Target, coenzyme PQQ synthesis protein D (PqqD) from Terriglobus: MLKNMAIEIRGDSVIRRAEGWLSAWVGEELVMMSADTGTCISLSPTGGRTWELLETPRQLDSLVDELVHEYGATDDEVRTDVLTFLERLQKEGGITVGESTAA

Starting design, a 71-residue minibinder: SRHDFFSFYVFDIEELEEAEEDEEEEDETEALYRGLKRFLLENLNVSEEEFEEYAEDLYILLREFLEARNQ

In silico complex, binder last:
């Protein structure tokens, strides 16, 4: 029996903020702080905007689409960069990734 | 790849505390606020004017942070 919990981030994967993080903008940086671990993260404006969009859970495709429209970059560039960012943020415990049961 | 689009900087709360040698008995929130201000001005491209504009929100954040850690 395989209990495969390796969650590959797909276009329909649901990205959600993890619990225990507090945040506030300071200038163009969003500062996040984990009360559980003491880890702090300063995000560039695009990372901070992504965090804002995750105030509600979102599919990866939704995040990419918003960022493409907001910043005028290509889908491929944004998707690649967002995935790298989300993997790093997940490693720090900032988000969780779930699977969508839709379609 | 262009590193600026989604860059982020990770640090630990302990890096903020080393700057408090002159203060004997301040509110913990105030001490952490000063440490964070110093850290951001020295290590991230945040001007003092930018910091001051967001100071109230940041102070509230730090108070909530300390309350959560002290549970």
């Amino acid at each position: 029996m395989l209990k495969n919990m390796a969650i590959e981030i797909r276009g329909d994967s649901v990205i959600r903020r993890a619990e225990g993080w507090l945040s506030a903008w300071v200038g163009e940086e969003l500062v996040m702080m984990s009360a559980d671990t003491g880890t702090c993260i300063s995000l560039s404006p695009t990372g901070g905007r992504t965090w804002e969009l995750l105030e509600t859970p979102r599919q990866l495709d939704s995040l990419v689409d918003e960022l493409v429209h907001e910043y005028g970059a290509t889908d491929d560039e944004v998707r690649t960069d967002v995935l790298t960012f989300l993997e790093r943020l997940q490693k720090e415990g900032g988000i969780t990734v779930g699977e969508s049961t839709a379609a | 790849s262009r590193h600026d689009f989604f860059s982020f900087y990770v640090f630990d709360i302990e890096e903020l505390e080393e700057a408090e040698e002159d203060e004997e008995e301040e509110d913990e929130t105030e001490a952490l606020y000063r440490g964070l201000k110093r850290f951001l001005l020295e290590n991230l491209n945040v001007s003092e004017e930018e910091f001051e504009e967001y100071a109230e929100d940041l102070y509230i954040l730090l108070r909530e942070f300390l309350e959560a850690r002290n549970q």

The site spans the target's strands and neighboring helices. A short binder strand pairs, backbone to backbone, with target Cys40, Ser42 and Ser44. On one side, binder Phe6 and Phe8 lie against the helices around target Phe85. On the other, the binder's third helix covers a largely nonpolar face running from target Leu22 to Ala35, with help from its second helix.

All structures and effects on binding here are a prediction model's estimates, not measurements. Each mutant is made from and compared with the reference, the best design so far.

Q: What does L58W do in the binder's third helix?

A: Predicted affinity falls, and the starting design stays the reference. Leu58 touches target Val26, while tryptophan also reaches Ala24, Val31 and Met33. Other contacts rearrange: some form, but binder Leu40 leaves target Val31 and binder Tyr54 leaves target Gly27. The large ring may gain its reach by crowding its neighbors.

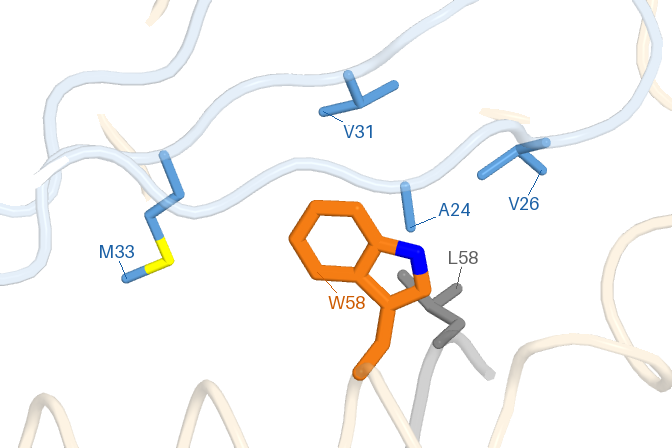
L58W beside target Ala24, Val26, Val31 and Met33, with the old side chain gray, the new one orange and target residues blue. Dashes in these pictures mark polar contacts in a single prediction; the text goes by what most predictions agree on, which may be fewer bonds.

Q: What about S1R, at the binder's N-terminus?

A: Predicted affinity holds about steady, so the change is not kept. Ser1 only grazes target Asp81. Arginine could in principle pair with that acid, but it finds no lasting partner, perhaps because the chain end is mobile.

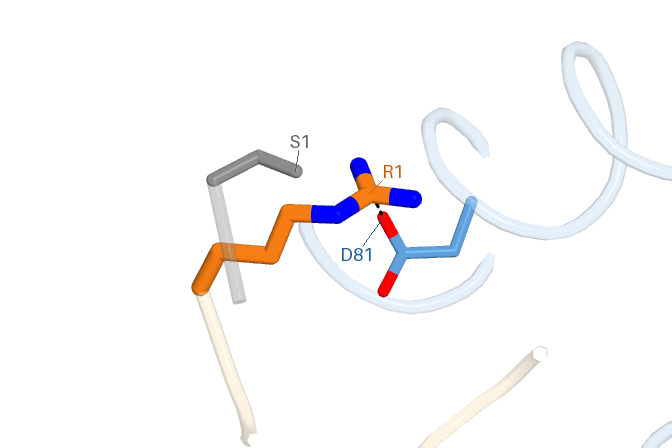
S1R shown with target Asp81.

Q: How does L61Q fare in the third helix?

A: Predicted affinity falls, and leucine stays. Leu61 rests on target Leu22, Ser23, Ala24 and Met33, which glutamine merely brushes. A polar amide is probably a poor cover for this mostly nonpolar patch.

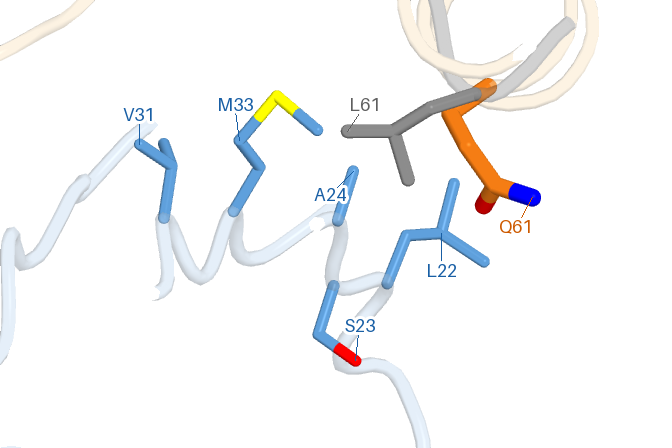
L61Q with target Leu22, Ser23, Ala24, Val31 and Met33.

Q: What follows from F11V, on the binder's strand?

A: Predicted affinity rises sharply, and this mutant becomes the reference. Valine keeps the backbone hydrogen bond and packing with target Cys40 but gives up the ring's contact with Ile41. Meanwhile, binder Phe8 gains target Leu89 and Glu92, and binder Ile13 gains target Met33. Branched at its beta carbon, valine suits a strand, and its smaller size may let the surrounding residues settle closer.

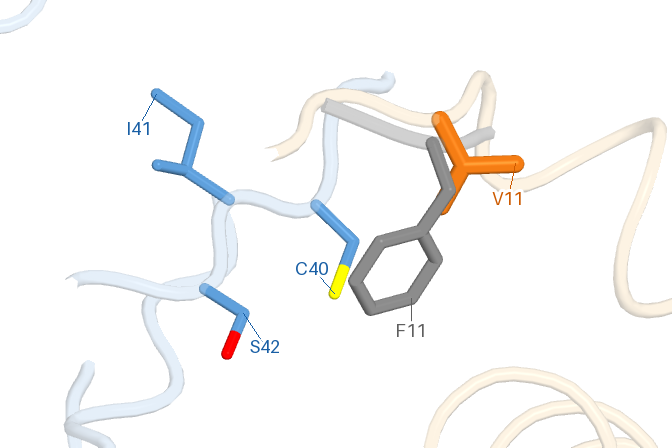
F11V beside target Cys40, Ile41 and Ser42.

Q: What happens with H3R and F6W in the opening loop, together with L61F?

A: Predicted affinity rises, and all three changes enter the reference. His3 has no stable contact, whereas Arg3 forms a salt bridge with target Glu29 and touches Ser44. Trp6 keeps most of the contacts of Phe6, extends to target Leu67, Tyr71 and Val78, and hydrogen bonds to Thr50 and the Thr46 backbone. Its broad ring and polar NH seem well matched to this pocket between helices. Phe61 covers the same target residues as leucine. Because the changes arrive together, none can claim the gain alone.

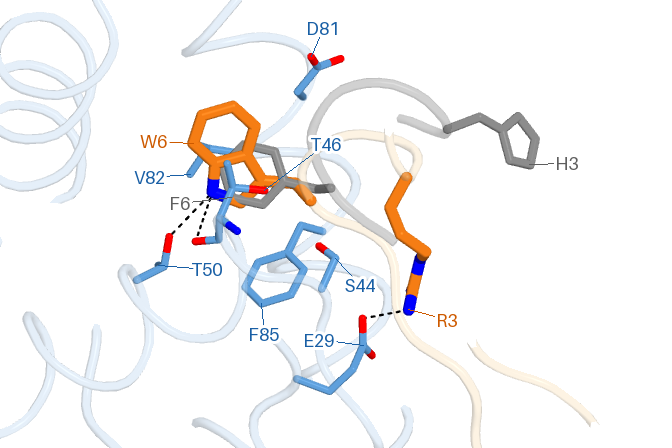
F6W and H3R with target Glu29, Ser44, Thr46, Thr50, Asp81, Val82 and Phe85.

Q: What do F5Y, F8Y and F61D do across the loop, strand and third helix?

A: There is a large fall in predicted affinity, and the reference stands. The binder shifts on the target. Tyr5 stays on target Thr46 and adds backbone hydrogen bonds, but Tyr8 loses target Ile41, Leu89 and Glu92, and Asp61 lets go of the patch that phenylalanine covers. A charge facing nonpolar surface is a likely cost, though its share cannot be separated from that of the new hydroxyls.

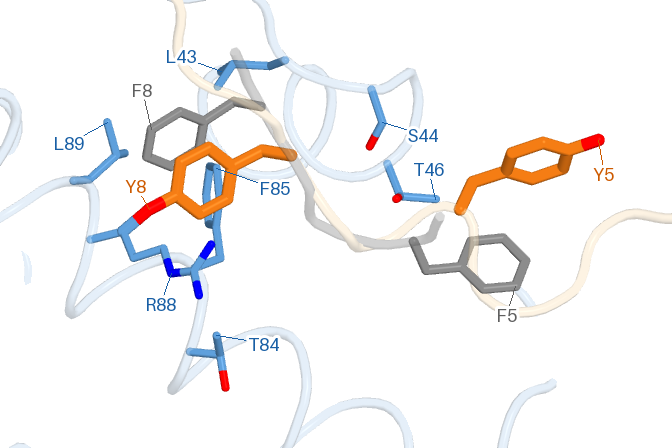
F8Y and F5Y with target Leu43, Ser44, Thr46, Phe85, Arg88 and Leu89.

Q: How does Y54F fare in the third helix?

A: Predicted affinity falls steeply, so tyrosine stays. Tyr54 lies on target Val26 and Gly27, while phenylalanine sits against Ala24, Val26 and Met33. Farther along, binder Phe65 loses target Leu22 and binder Arg69 loses target Ala35. The hydroxyl has no evident hydrogen bond to the target, but its preference for water may hold the ring, and with it the helix, in place.

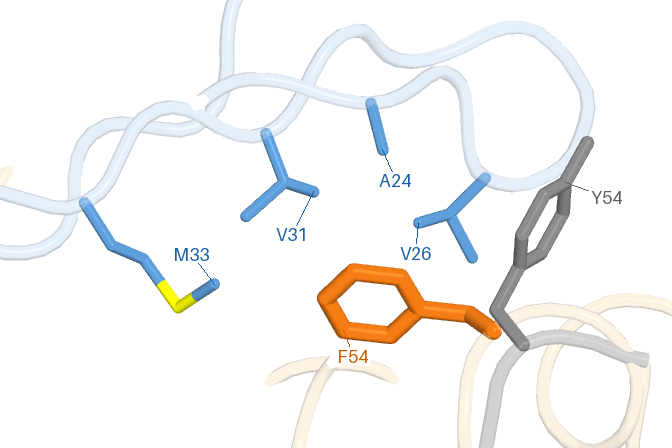
Y54F with target Ala24, Val26, Val31 and Met33, the old binder laid onto the new pose.

Q: What comes of combining R3Y, F61L and F65M?

A: Predicted affinity falls a long way, and none is kept. Tyr3 loses the salt bridge to target Glu29. In the third helix, Leu61 drops target Ala24, and Met65 drops target Leu22 and Ser34. Binder Trp6, though unchanged, loses its hydrogen bonds to target Thr46 and Thr50. The lost charge pair and the thinner cover of the nonpolar face could both contribute.

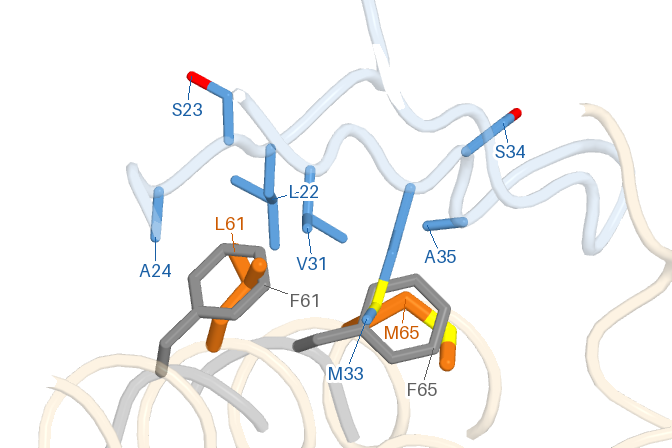
F61L and F65M with target Leu22, Ser23, Ala24, Met33, Ser34 and Ala35.

Q: And V10S on the strand, L36F in the second helix and F61L?

A: This mutant's predicted affinity falls sharply, leaving the reference as it is. Locally, little looks amiss. Ser10 trades packing on target Glu92 for a hydrogen bond, Phe36 reaches beyond target Val31 to Met33 and Cys40, and Leu61 keeps its patch and adds target Val31. However, binder Trp6 again loses its hydrogen bonds to target Thr46 and Thr50. Both mutants containing F61L share that loss, which hints at a role for Phe61 without isolating it.

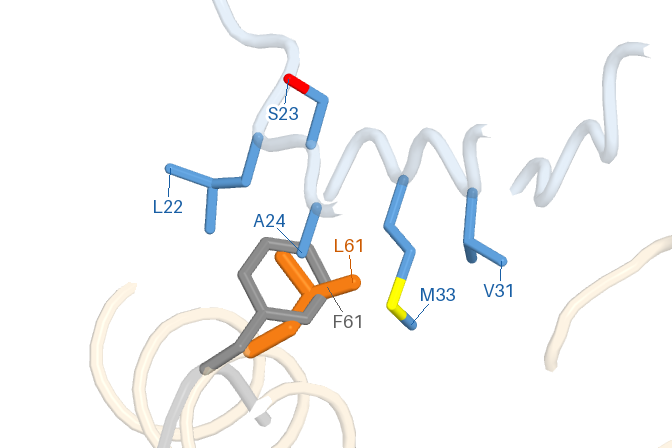
F61L with target Leu22, Ser23, Ala24, Val31 and Met33.

Q: What does L32R do in the second helix?

A: It brings a large fall in predicted affinity and is set aside. Leu32 leans on target Met33, but arginine holds no stable contact. Binder Ile13, Leu16 and Leu36 also part from target Thr39, Cys40 and Val31, respectively. Leucine may support a nonpolar cluster that a long, charged side chain unsettles.

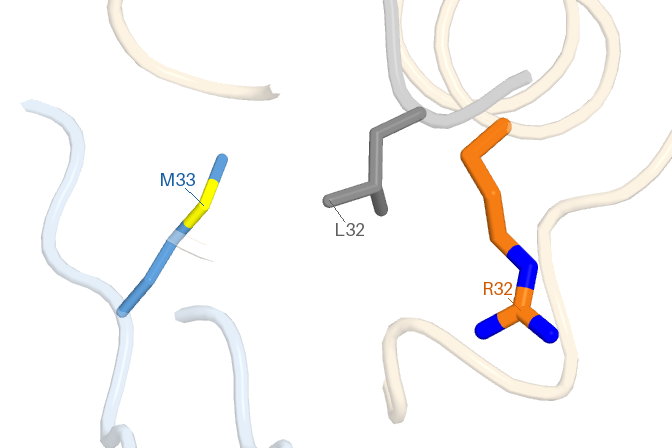
L32R shown with target Met33.

Q: What is the effect of F61Y?

A: Predicted affinity falls steeply, and phenylalanine stays. Phe61 covers target Leu22, Ser23, Ala24 and Met33, but the mutant cannot be placed reliably, so its contacts are unknown. The only addition is a hydroxyl, which may find neither room nor a polar partner here.

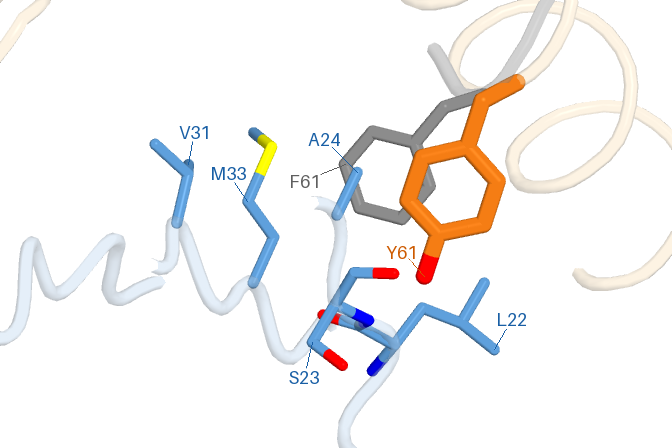
F61Y laid onto the earlier design's pose, with target Leu22, Ser23, Ala24, Val31 and Met33.

Q: How do D12L on the strand, L40W in the second helix and F65L fare together?

A: Predicted affinity falls greatly, and the reference is unchanged. In the reference, Asp12 skims target Gly38, Leu40 sits on target Val26 and Val31, and Phe65 covers target Leu22 and Met33 through Ala35. The mutant has no dependable bound arrangement, so contacts cannot tell us which change is responsible.

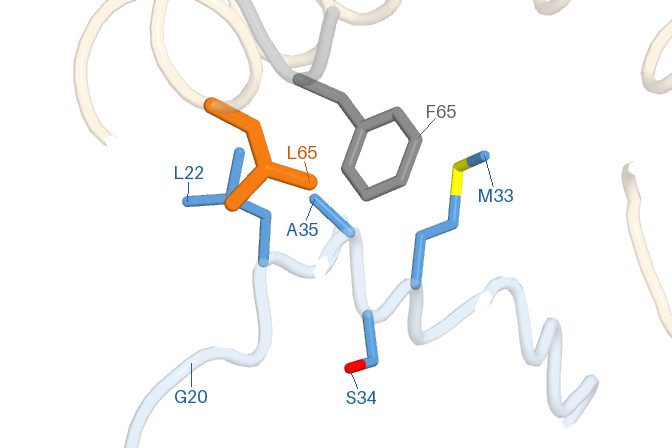
F65L with target Gly20, Leu22, Met33, Ser34 and Ala35.

Q: What about R69Y, near the end of the third helix?

A: Predicted affinity rises, making this the new reference. Arg69 touches target Ala35. Tyrosine keeps that contact and adds Gly38, while binder Tyr54 picks up target Trp25. Alanine and glycine leave the target's backbone accessible, and a flat ring may lie there more readily than a flexible, charged chain.

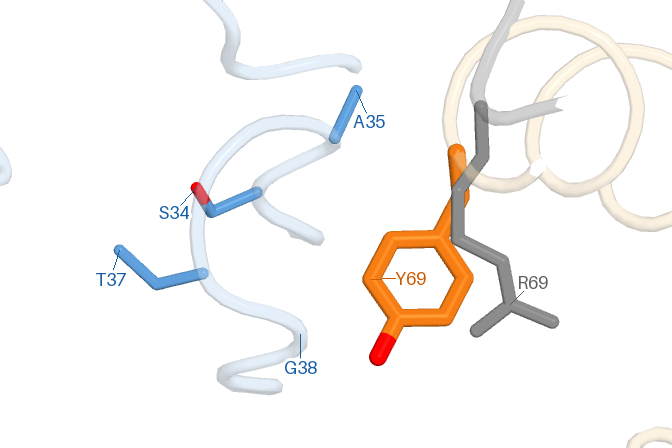
R69Y with target Ser34, Ala35, Thr37 and Gly38.

Q: What does L62F do in the same helix?

A: Predicted affinity falls sharply, so leucine is retained. Both side chains touch target Met33. Elsewhere, binder Asp4 loses a backbone hydrogen bond to target Ser44, and binder Glu50 leaves target Gly27. The extra bulk may nudge the helix, but the contacts do not explain so large a fall.

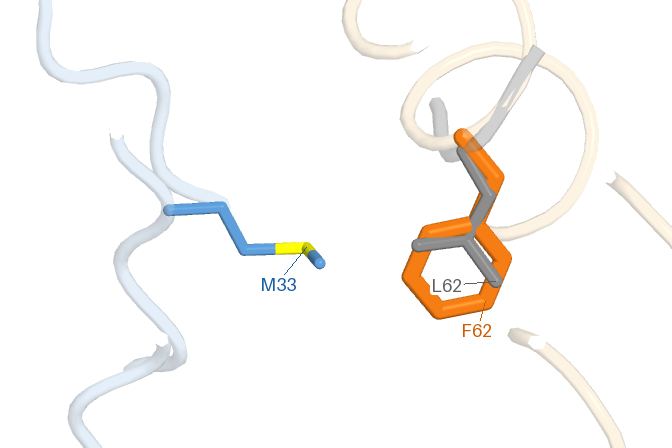
L62F shown with target Met33.

Q: What happens with F65H?

A: Predicted affinity falls far below that of the reference, which stands. Phe65 lies over target Leu22, Met33, Ser34 and Ala35, whereas the histidine mutant's placement is too uncertain to read. Histidine is aromatic but smaller and more polar, suggesting that a ring alone is not enough here.

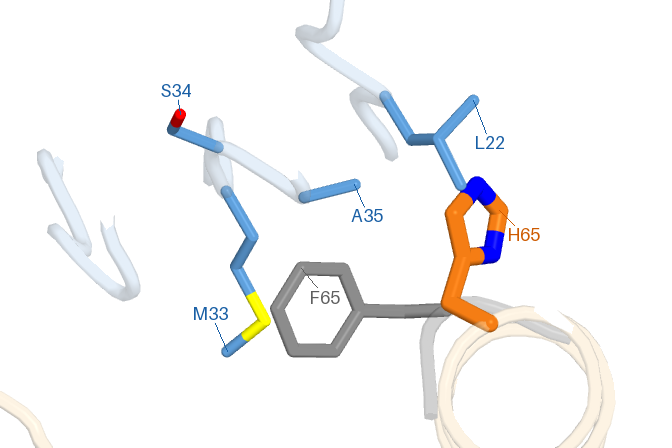
F65H laid onto the earlier design's pose, with target Leu22, Met33, Ser34 and Ala35.

Q: How does F65V fare?

A: Predicted affinity falls, and phenylalanine stays. Valine keeps target Leu22 and Met33 but misses Ser34 and Ala35, and binder Trp6 loses a backbone hydrogen bond to target Ser44. Taken with F65H, this suggests that the position needs both nonpolar character and reach.

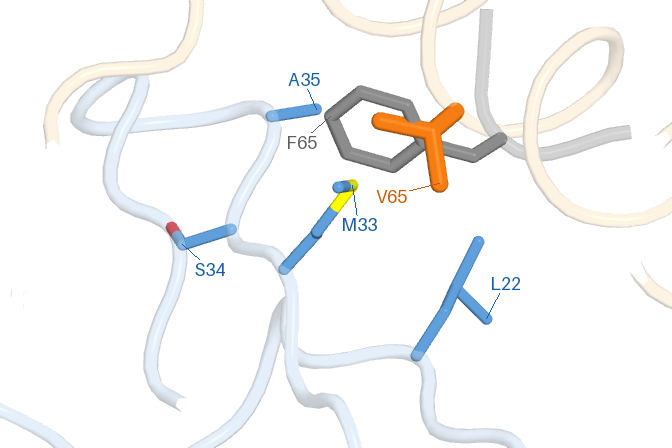
F65V with target Leu22, Met33, Ser34 and Ala35.

The best design carries H3R, F6W, F11V, L61F and R69Y. Its predicted affinity is far above the starting design's, and its interface is modelled with confidence.

Final design: SRRDFWSFYVVDIEELEEAEEDEEEEDETEALYRGLKRFLLENLNVSEEEFEEYAEDLYIFLREFLEAYNQ

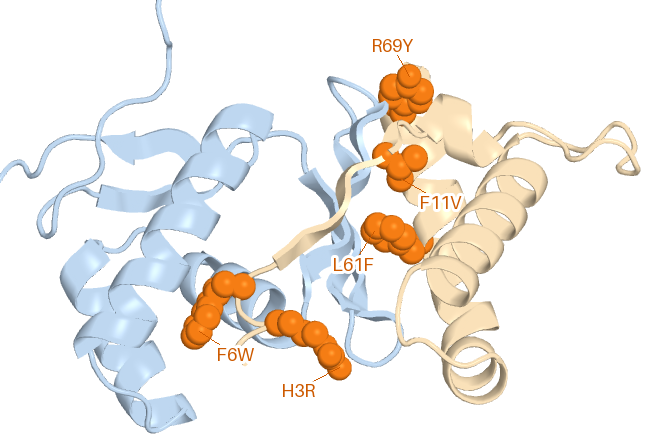
The whole final complex, with the target pale blue, the binder pale orange and side chains that differ from the start as orange spheres.

The predictions favor a binder strand paired with target Cys40 through Ser44, with compact valine rather than phenylalanine at binder position 11. Beside it, binder Trp6 and Phe8 set large aromatic rings against the target's helices. Trp6 is supported only as part of a combined change, as is Arg3, whose salt bridge does not appear in the final interface.

Over the target's nonpolar face, the predictions favor phenylalanine at binder positions 61 and 65, leucine at 32, 58 and 62, and tyrosine toward the edges at 54 and 69. They disfavor polar or charged groups at 32, 61 and 65, a short side chain at 65, bulkier rings at 58 and 62, and removal of the hydroxyl at 54.